Scientist: The site on this Haemophilus YbjN domain-containing protein is a set of strands where greasy and aromatic side chains lie among polar ones, with charged loops alongside. How does a small helical binder cover the greasy parts while satisfying the polar groups it pulls out of water?

The target sequence is MEGEFMSNFFNSLFSDKGEIKGIDNQYSVSEIVDILKEEGYSINVIQDNFLVFRLQGTNVVVVPHDGGDIQFFIMYDDDENRFSLRKVNKINIDYRLGKFYLTDDDKLGIELLLRNDGNGVTKSQIIQGLSDISLLNGLAKKEFW

The starting minibinder, 63 residues long, is MSRSEREERKIRSIEELIARIEAALESGNRKPFEGLDEEALRTILATLRKALRTLRREQEARQ

Colleague: Every structure here is a prediction, and every effect on binding is computed from those models rather than measured. Each variant is compared with the parent sequence, the best design up to that point, and only an improvement replaces it.

Scientist: In the binder's first helix, K10 hydrogen bonds to the backbone of target P64. Would K10D make the binder better?

Colleague: Probably, yes. The aspartate lies against target H65 and D66, hydrogen bonding to H65 and to the D66 backbone. Binder R6 and R9 also engage D66, the latter through a salt bridge. The shorter side chain may let the helix settle against this loop. K10D enters the parent sequence.

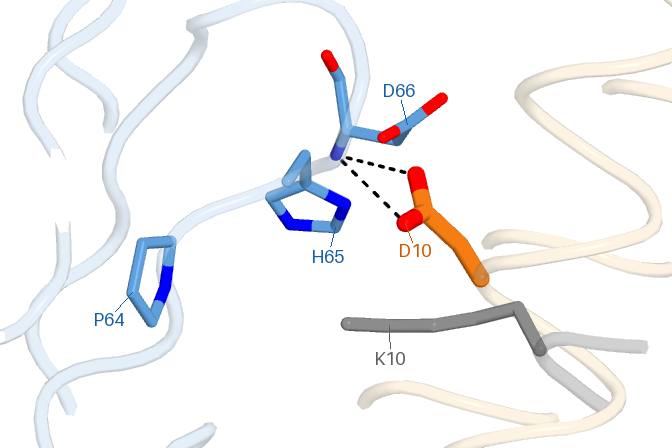
K10D beside target P64, H65 and D66, with the old side chain gray, the new one orange and target residues blue. Only one of the repeated predictions is pictured each time, with dashes for its possible hydrogen bonds; a bond that most other predictions lack is treated as absent in the text.

Scientist: Binder R3 sits near the like charge of target R115, and L48, in the second helix, rests on target F50. Any binding benefit from R3K with L48K?

Colleague: None. The pair is predicted to be a severe liability, and the binder finds no reliable placement. R3K keeps its charge, so I suspect the cost of pushing lysine into a greasy contact at 48, though neither mutation is tested alone.

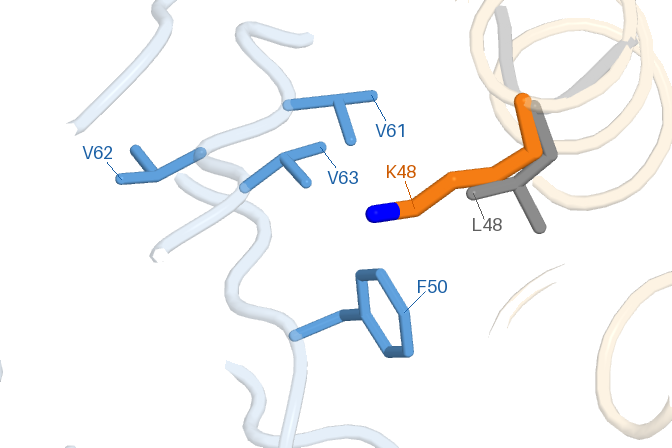
L48K, laid onto the earlier design's pose, near target F50, V61 and V63.

Scientist: I'm thinking about E34H and G35E in the binder's loop, where both original residues only graze target N44. Worth it?

Colleague: Probably not; binding is predicted to fall. H34 hydrogen bonds to the backbone of target I46, while E35 finds no lasting partner. The binder shifts, and its D10 loses the hydrogen bond to target H65. Reshaping the loop may cost more elsewhere than it gains locally.

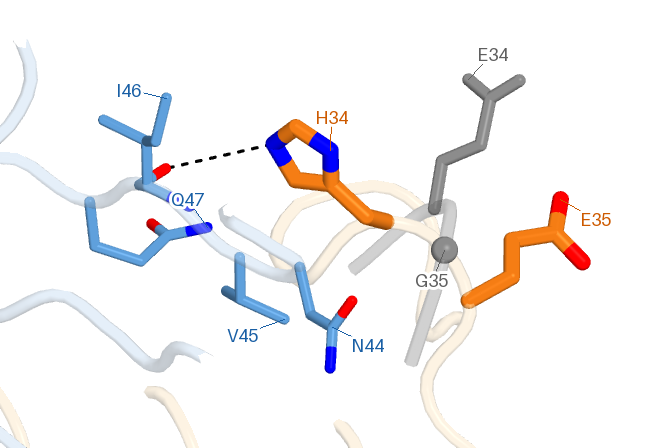
E34H and G35E near target N44, I46 and Q47.

Scientist: Binder F33 leans on target I46, while K50 lies along target M75 and Y101 and forms a salt bridge with E111. Would F33H with K50Y help or hurt the interaction?

Colleague: Hurt, and badly, according to the prediction. No trustworthy bound arrangement emerges. Giving up a hydrophobic loop contact and a charge pair together could explain it, but their shares can't be separated.

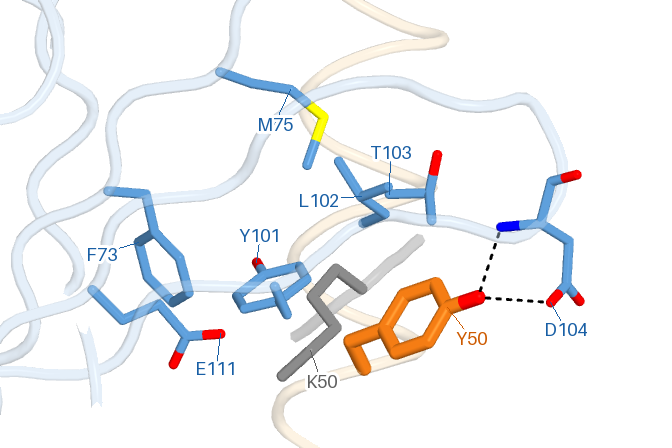
K50Y among target M75, Y101 and E111.

Scientist: Binder A40 just brushes target N59, and L48 sits on target F50. Could A40K with L48Y boost affinity?

Colleague: No, it is predicted to reduce binding sharply, and the model cannot place the binder with confidence. Both replacements are larger and more polar, so they may fit poorly against the strands. Both variants that replace L48 fare badly, though each carries another mutation.

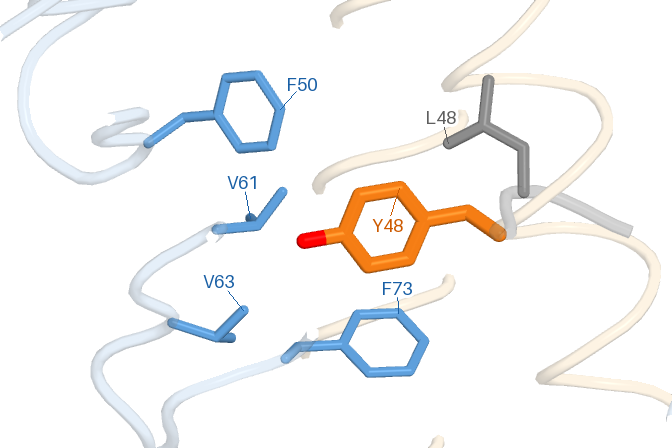
L48Y near target F50, V61, V63 and F73.

Scientist: Binder T47 nestles against target V61 and F73, and F33 covers target I46. Would F33M with T47Y make the binder better?

Colleague: Probably not; it looks far worse. The tyrosine reaches target F50, V63 and F73, but the binder docks differently and M33 has no steady contact. My inference is that the ring is too big for threonine's space, and losing the loop's phenylalanine may add to the damage.

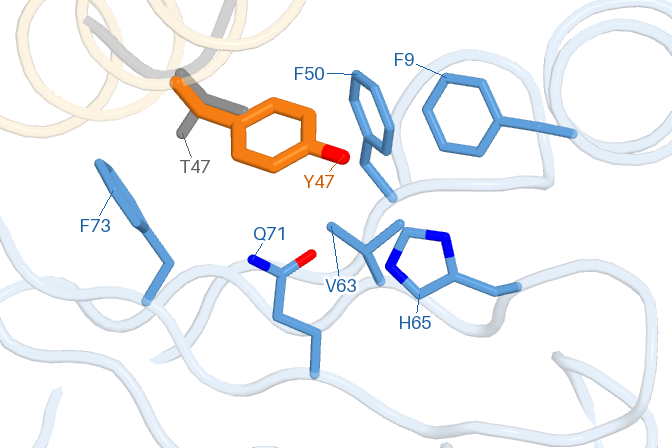
T47Y, with the old binder laid onto the new pose, near target F50, V63 and F73.

Scientist: Binder R9 forms a salt bridge with target D66, as K50 does with target E111. Any benefit from R9Q with K50M?

Colleague: None. It's a predicted liability. Q9 still touches and hydrogen bonds to target D66, and M50 still lies on target M75 and Y101, but both salt bridges are gone. That suggests charge matters at one or both positions, beyond simply filling space.

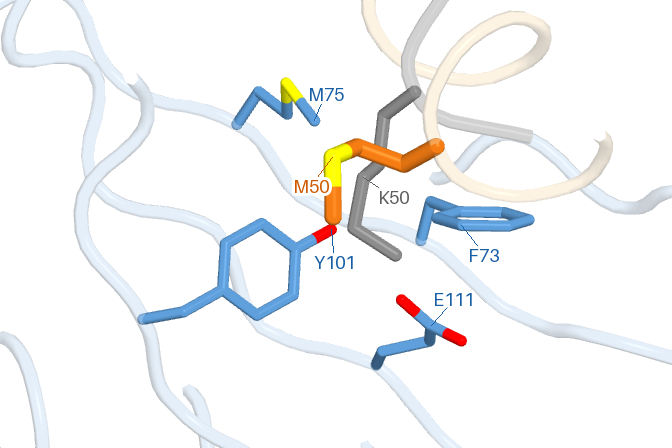
K50M beside target M75, Y101 and E111.

Scientist: Binder I14 touches target F50. I'm thinking about I14L together with K50F, replacing the lysine that pairs with target E111. Worth it?

Colleague: Probably not; a large drop in binding is predicted. The new phenylalanine keeps only target Y101, L14 moves to target H65, and the binder shifts. A rigid ring cannot offer lysine's flexible stem and charged tip, which may be part of the problem.

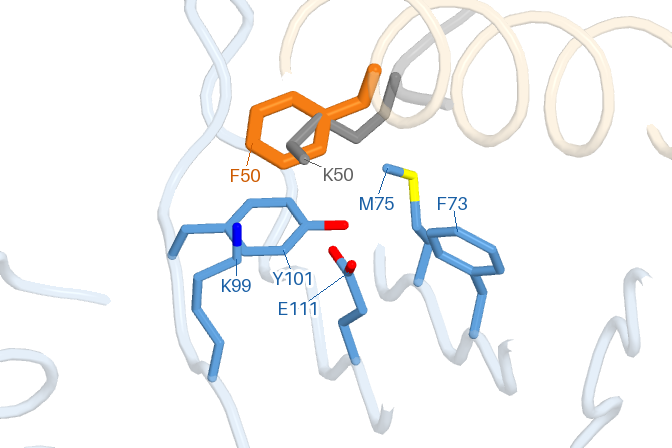
K50F among target M75, K99, Y101 and E111.

Scientist: Binder L17 spans target I46, Q47 and F50, sharing that ring with binder I14. Would I14L with L17E help or hurt?

Colleague: Neither, really, in the prediction. E17 lies against target Q47, N49 and F50, while L14 only skims N49. Several binder contacts with target I46 disappear as others form nearby. This partly polar edge seems able to accommodate glutamate by trading contacts. Neither mutation is kept.

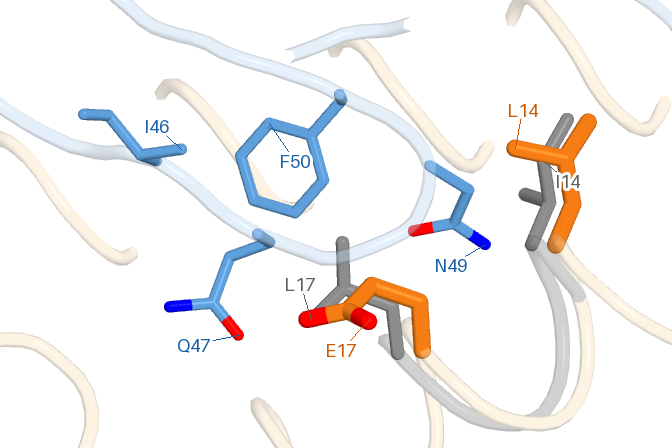
L17E and I14L near target I46, Q47, N49 and F50.

Scientist: Could L17K alone, replacing that same leucine over target I46, Q47 and F50, boost binding?

Colleague: No, it is predicted to reduce binding. The lysine touches target N49 and F50 but leaves I46 and Q47, and binder D10 loses its hydrogen bond to target H65. Since glutamate is tolerated here alongside I14L, the trouble may be lysine's length or the sign of its charge.

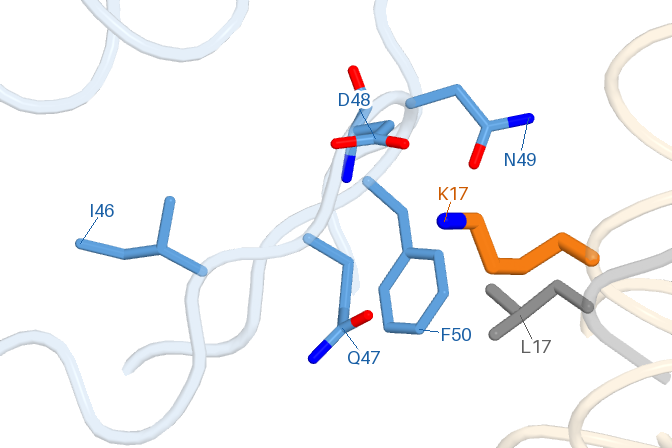
L17K beside target I46, Q47, N49 and F50.

Scientist: Binder I44 sits on target I46 and V52, and R53 forms a salt bridge with target D104. Would I44F with R53Y make the binder better?

Colleague: Probably not; it looks unchanged. F44 keeps both contacts and adds target F50 and V61, while Y53 has no stable partner. Extra hydrophobic packing may offset the lost salt bridge, or neither may matter much.

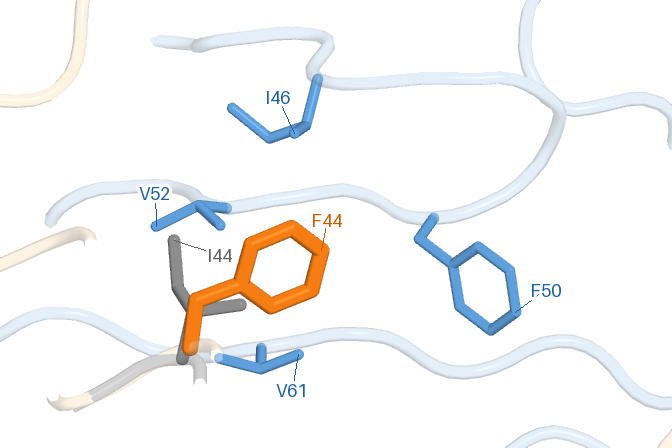
I44F among target I46, F50, V52 and V61.

Scientist: In the binder's loop, L36 rests against target N44 and I46. Any binding benefit from L36F?

Colleague: No benefit and no harm are predicted. The ring retains those neighbours and also reaches target V52. There appears to be room for a larger hydrophobe, but leucine may already do what is needed.

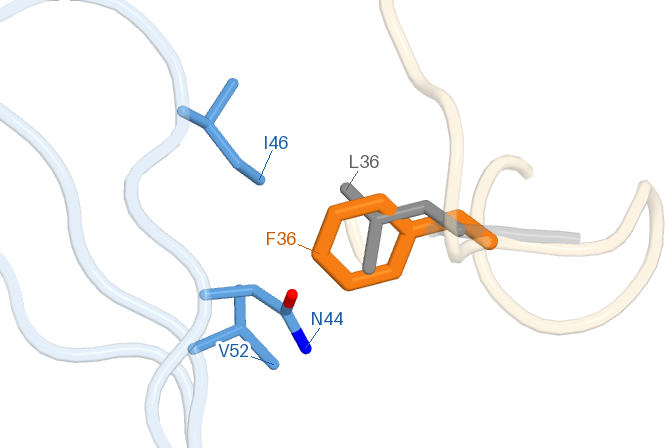
L36F beside target N44, I46 and V52.

Scientist: I'm thinking about R6K, where the binder's arginine lies against target D66. Worth it?

Colleague: Not for binding; no change is expected. Lysine stays against target D66 and adds a salt bridge with target D24. Such a pair may only just repay the cost of shedding water and restraining a flexible side chain. The parent sequence still carries only K10D.

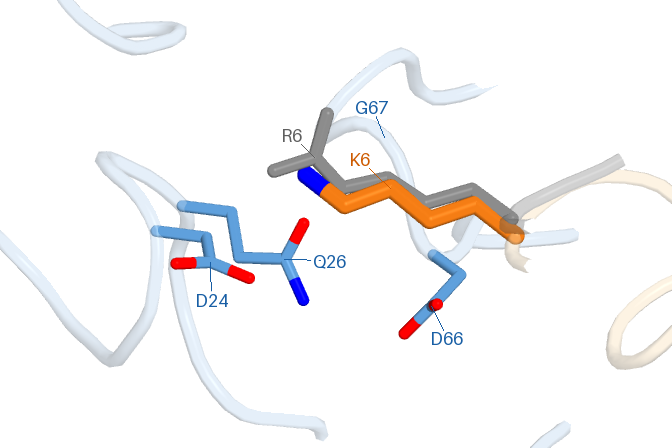
R6K near target D24, D66 and G67.

Scientist: Binder S13 hydrogen bonds to target N49, and A40 hardly reaches target N59. Would S13K with A40T help or hurt?

Colleague: Help, the prediction says. K13 forms a salt bridge with target D66, while T40 touches target V52 and hydrogen bonds to N59. Lysine complements the acidic loop, and threonine's methyl and hydroxyl suit a greasy residue beside a polar one. Either could drive the gain, and both join the parent sequence.

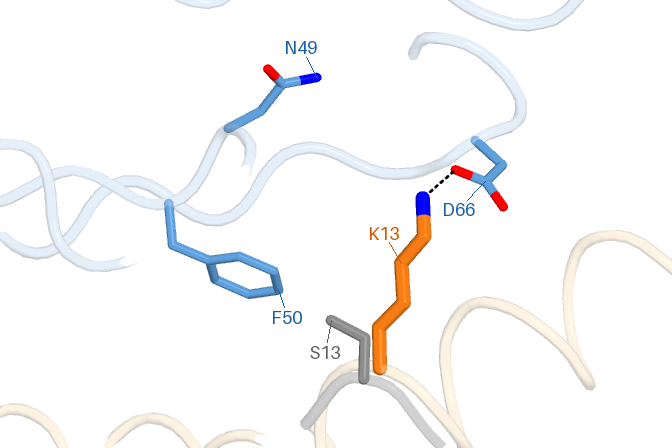
S13K near target N49, F50 and D66.

Scientist: Binder R20 lies along target Q47 and hydrogen bonds to it, while S27 has no persistent target contact. Could R20A with S27T boost affinity?

Colleague: No, binding is expected to weaken. Alanine scarcely reaches target Q47, T27 remains unengaged, and binder T40 loses target V52. Removing arginine's reach and hydrogen bond seems the simplest explanation, though it isn't isolated.

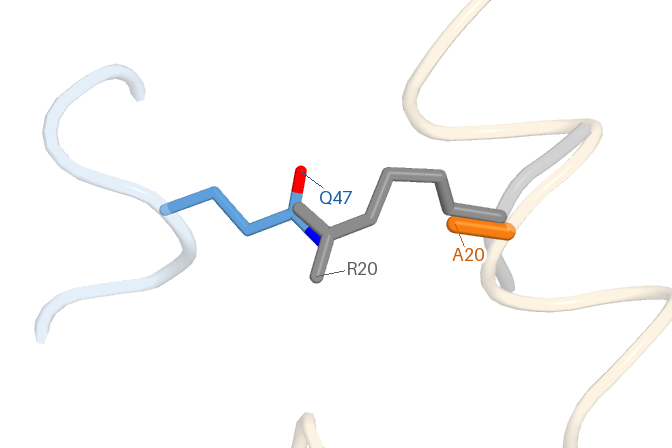
R20A beside target Q47.

Scientist: Binder L17 covers target I46, Q47 and F50, and T47 meets target V61 and F73. Would L17Q with T47E make the binder better?

Colleague: Probably not; it looks much worse, with no dependable model of the complex to inspect. Position 17 has accepted a polar residue before, so I lean toward blaming a carboxylate forced against valine and phenylalanine at binder position 47.

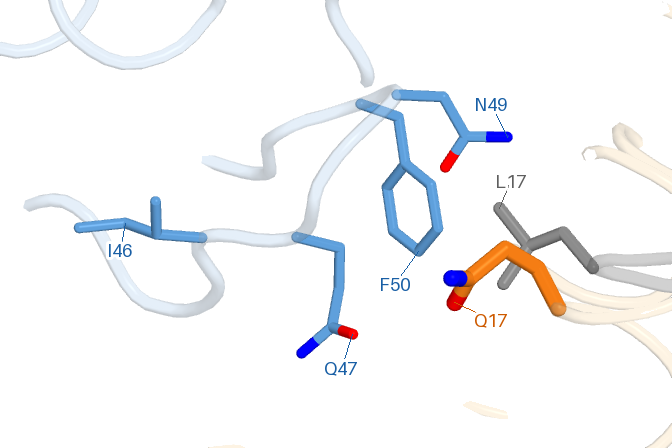
L17Q near target I46, Q47, N49 and F50.

Scientist: Binder D10 hydrogen bonds to target H65 and the D66 backbone, but also sits near D66's negative charge. Any benefit from D10L?

Colleague: No benefit, no harm, as modelled. Leucine gives up the hydrogen bonds and settles on target F50 and H65. Hydrophobic contact and relief from repulsion may compensate, so aspartate doesn't look essential. D10 stays.

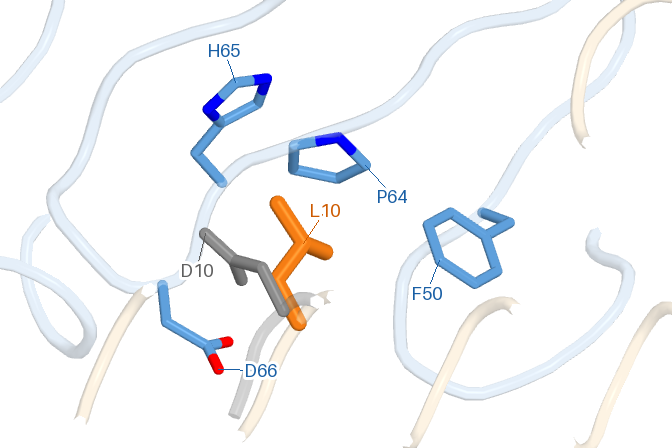
D10L among target F50, H65 and D66.

Scientist: Binder R6 rests on target D66, and E34 makes glancing contact with target N44. I'm thinking about R6H with E34P. Worth it?

Colleague: Probably, yes. A gain in binding is predicted. H6 hydrogen bonds to target D66 and fits against D66 and G67, and binder D10 no longer crowds D66's charge. P34 still only grazes target N44, so its contacts explain little, though proline might stiffen the loop. The credit can't be divided, and both mutations are kept.

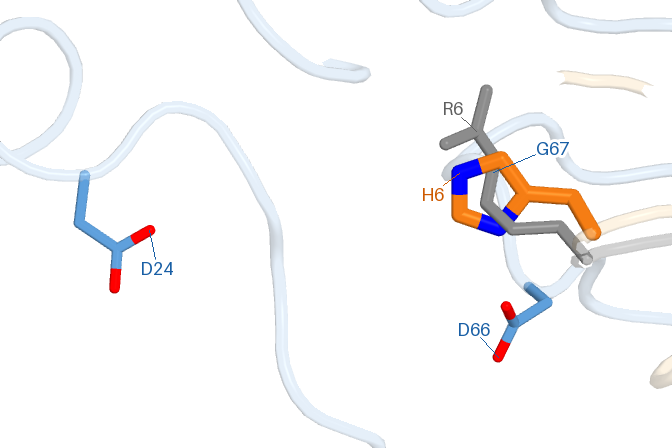
R6H near target D24, D66 and G67.

Scientist: Which design comes out best overall?

Colleague: That one, carrying R6H, K10D, S13K, E34P and A40T. It is predicted to bind far better than the start, with a confidently modelled interface.

Its sequence is MSRSEHEERDIRKIEELIARIEAALESGNRKPFPGLDEETLRTILATLRKALRTLRREQEARQ

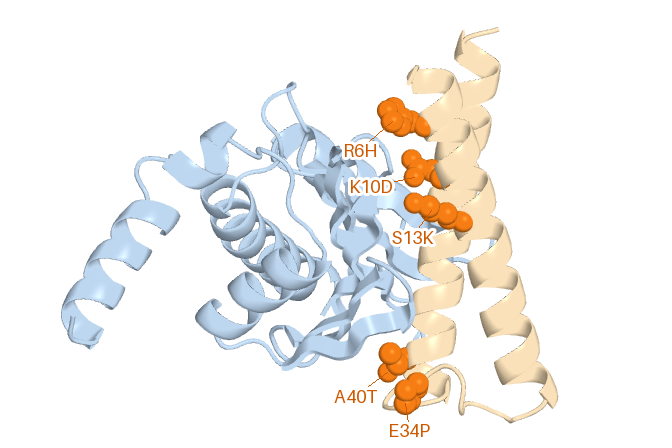
The whole final complex, with the target pale blue, the binder pale orange and side chains that differ from the start as orange spheres.

Scientist: So what does this target want from a binder?

Colleague: The predictions favor a hydrophobic centre, with binder I14, L17, F33, L36, I44 and L48 covering target I46, F50 and V52, and a compact T47 against target V61 and F73. Around it, they favor matched polar partners: binder R20 for target Q47, T40 for target N59, and K50 stretching across target M75 and Y101 to E111. Every improved variant adds contact with target D66, which ends up surrounded by binder H6, R9, D10 and K13, a mix of hydrogen bonding groups and positive charges.

There is some latitude: the binder accepts leucine at 10 and phenylalanine at 36, and, in paired mutations, glutamate at 17 and phenylalanine at 44, all without predicted gain. The models argue against lysine at 17. With less certainty, because those mutations come in pairs, they also disfavor charged or bulky polar residues at 47 and 48, replacing F33, shortening R20, combining E34H with G35E, and removing the positive charge at 50.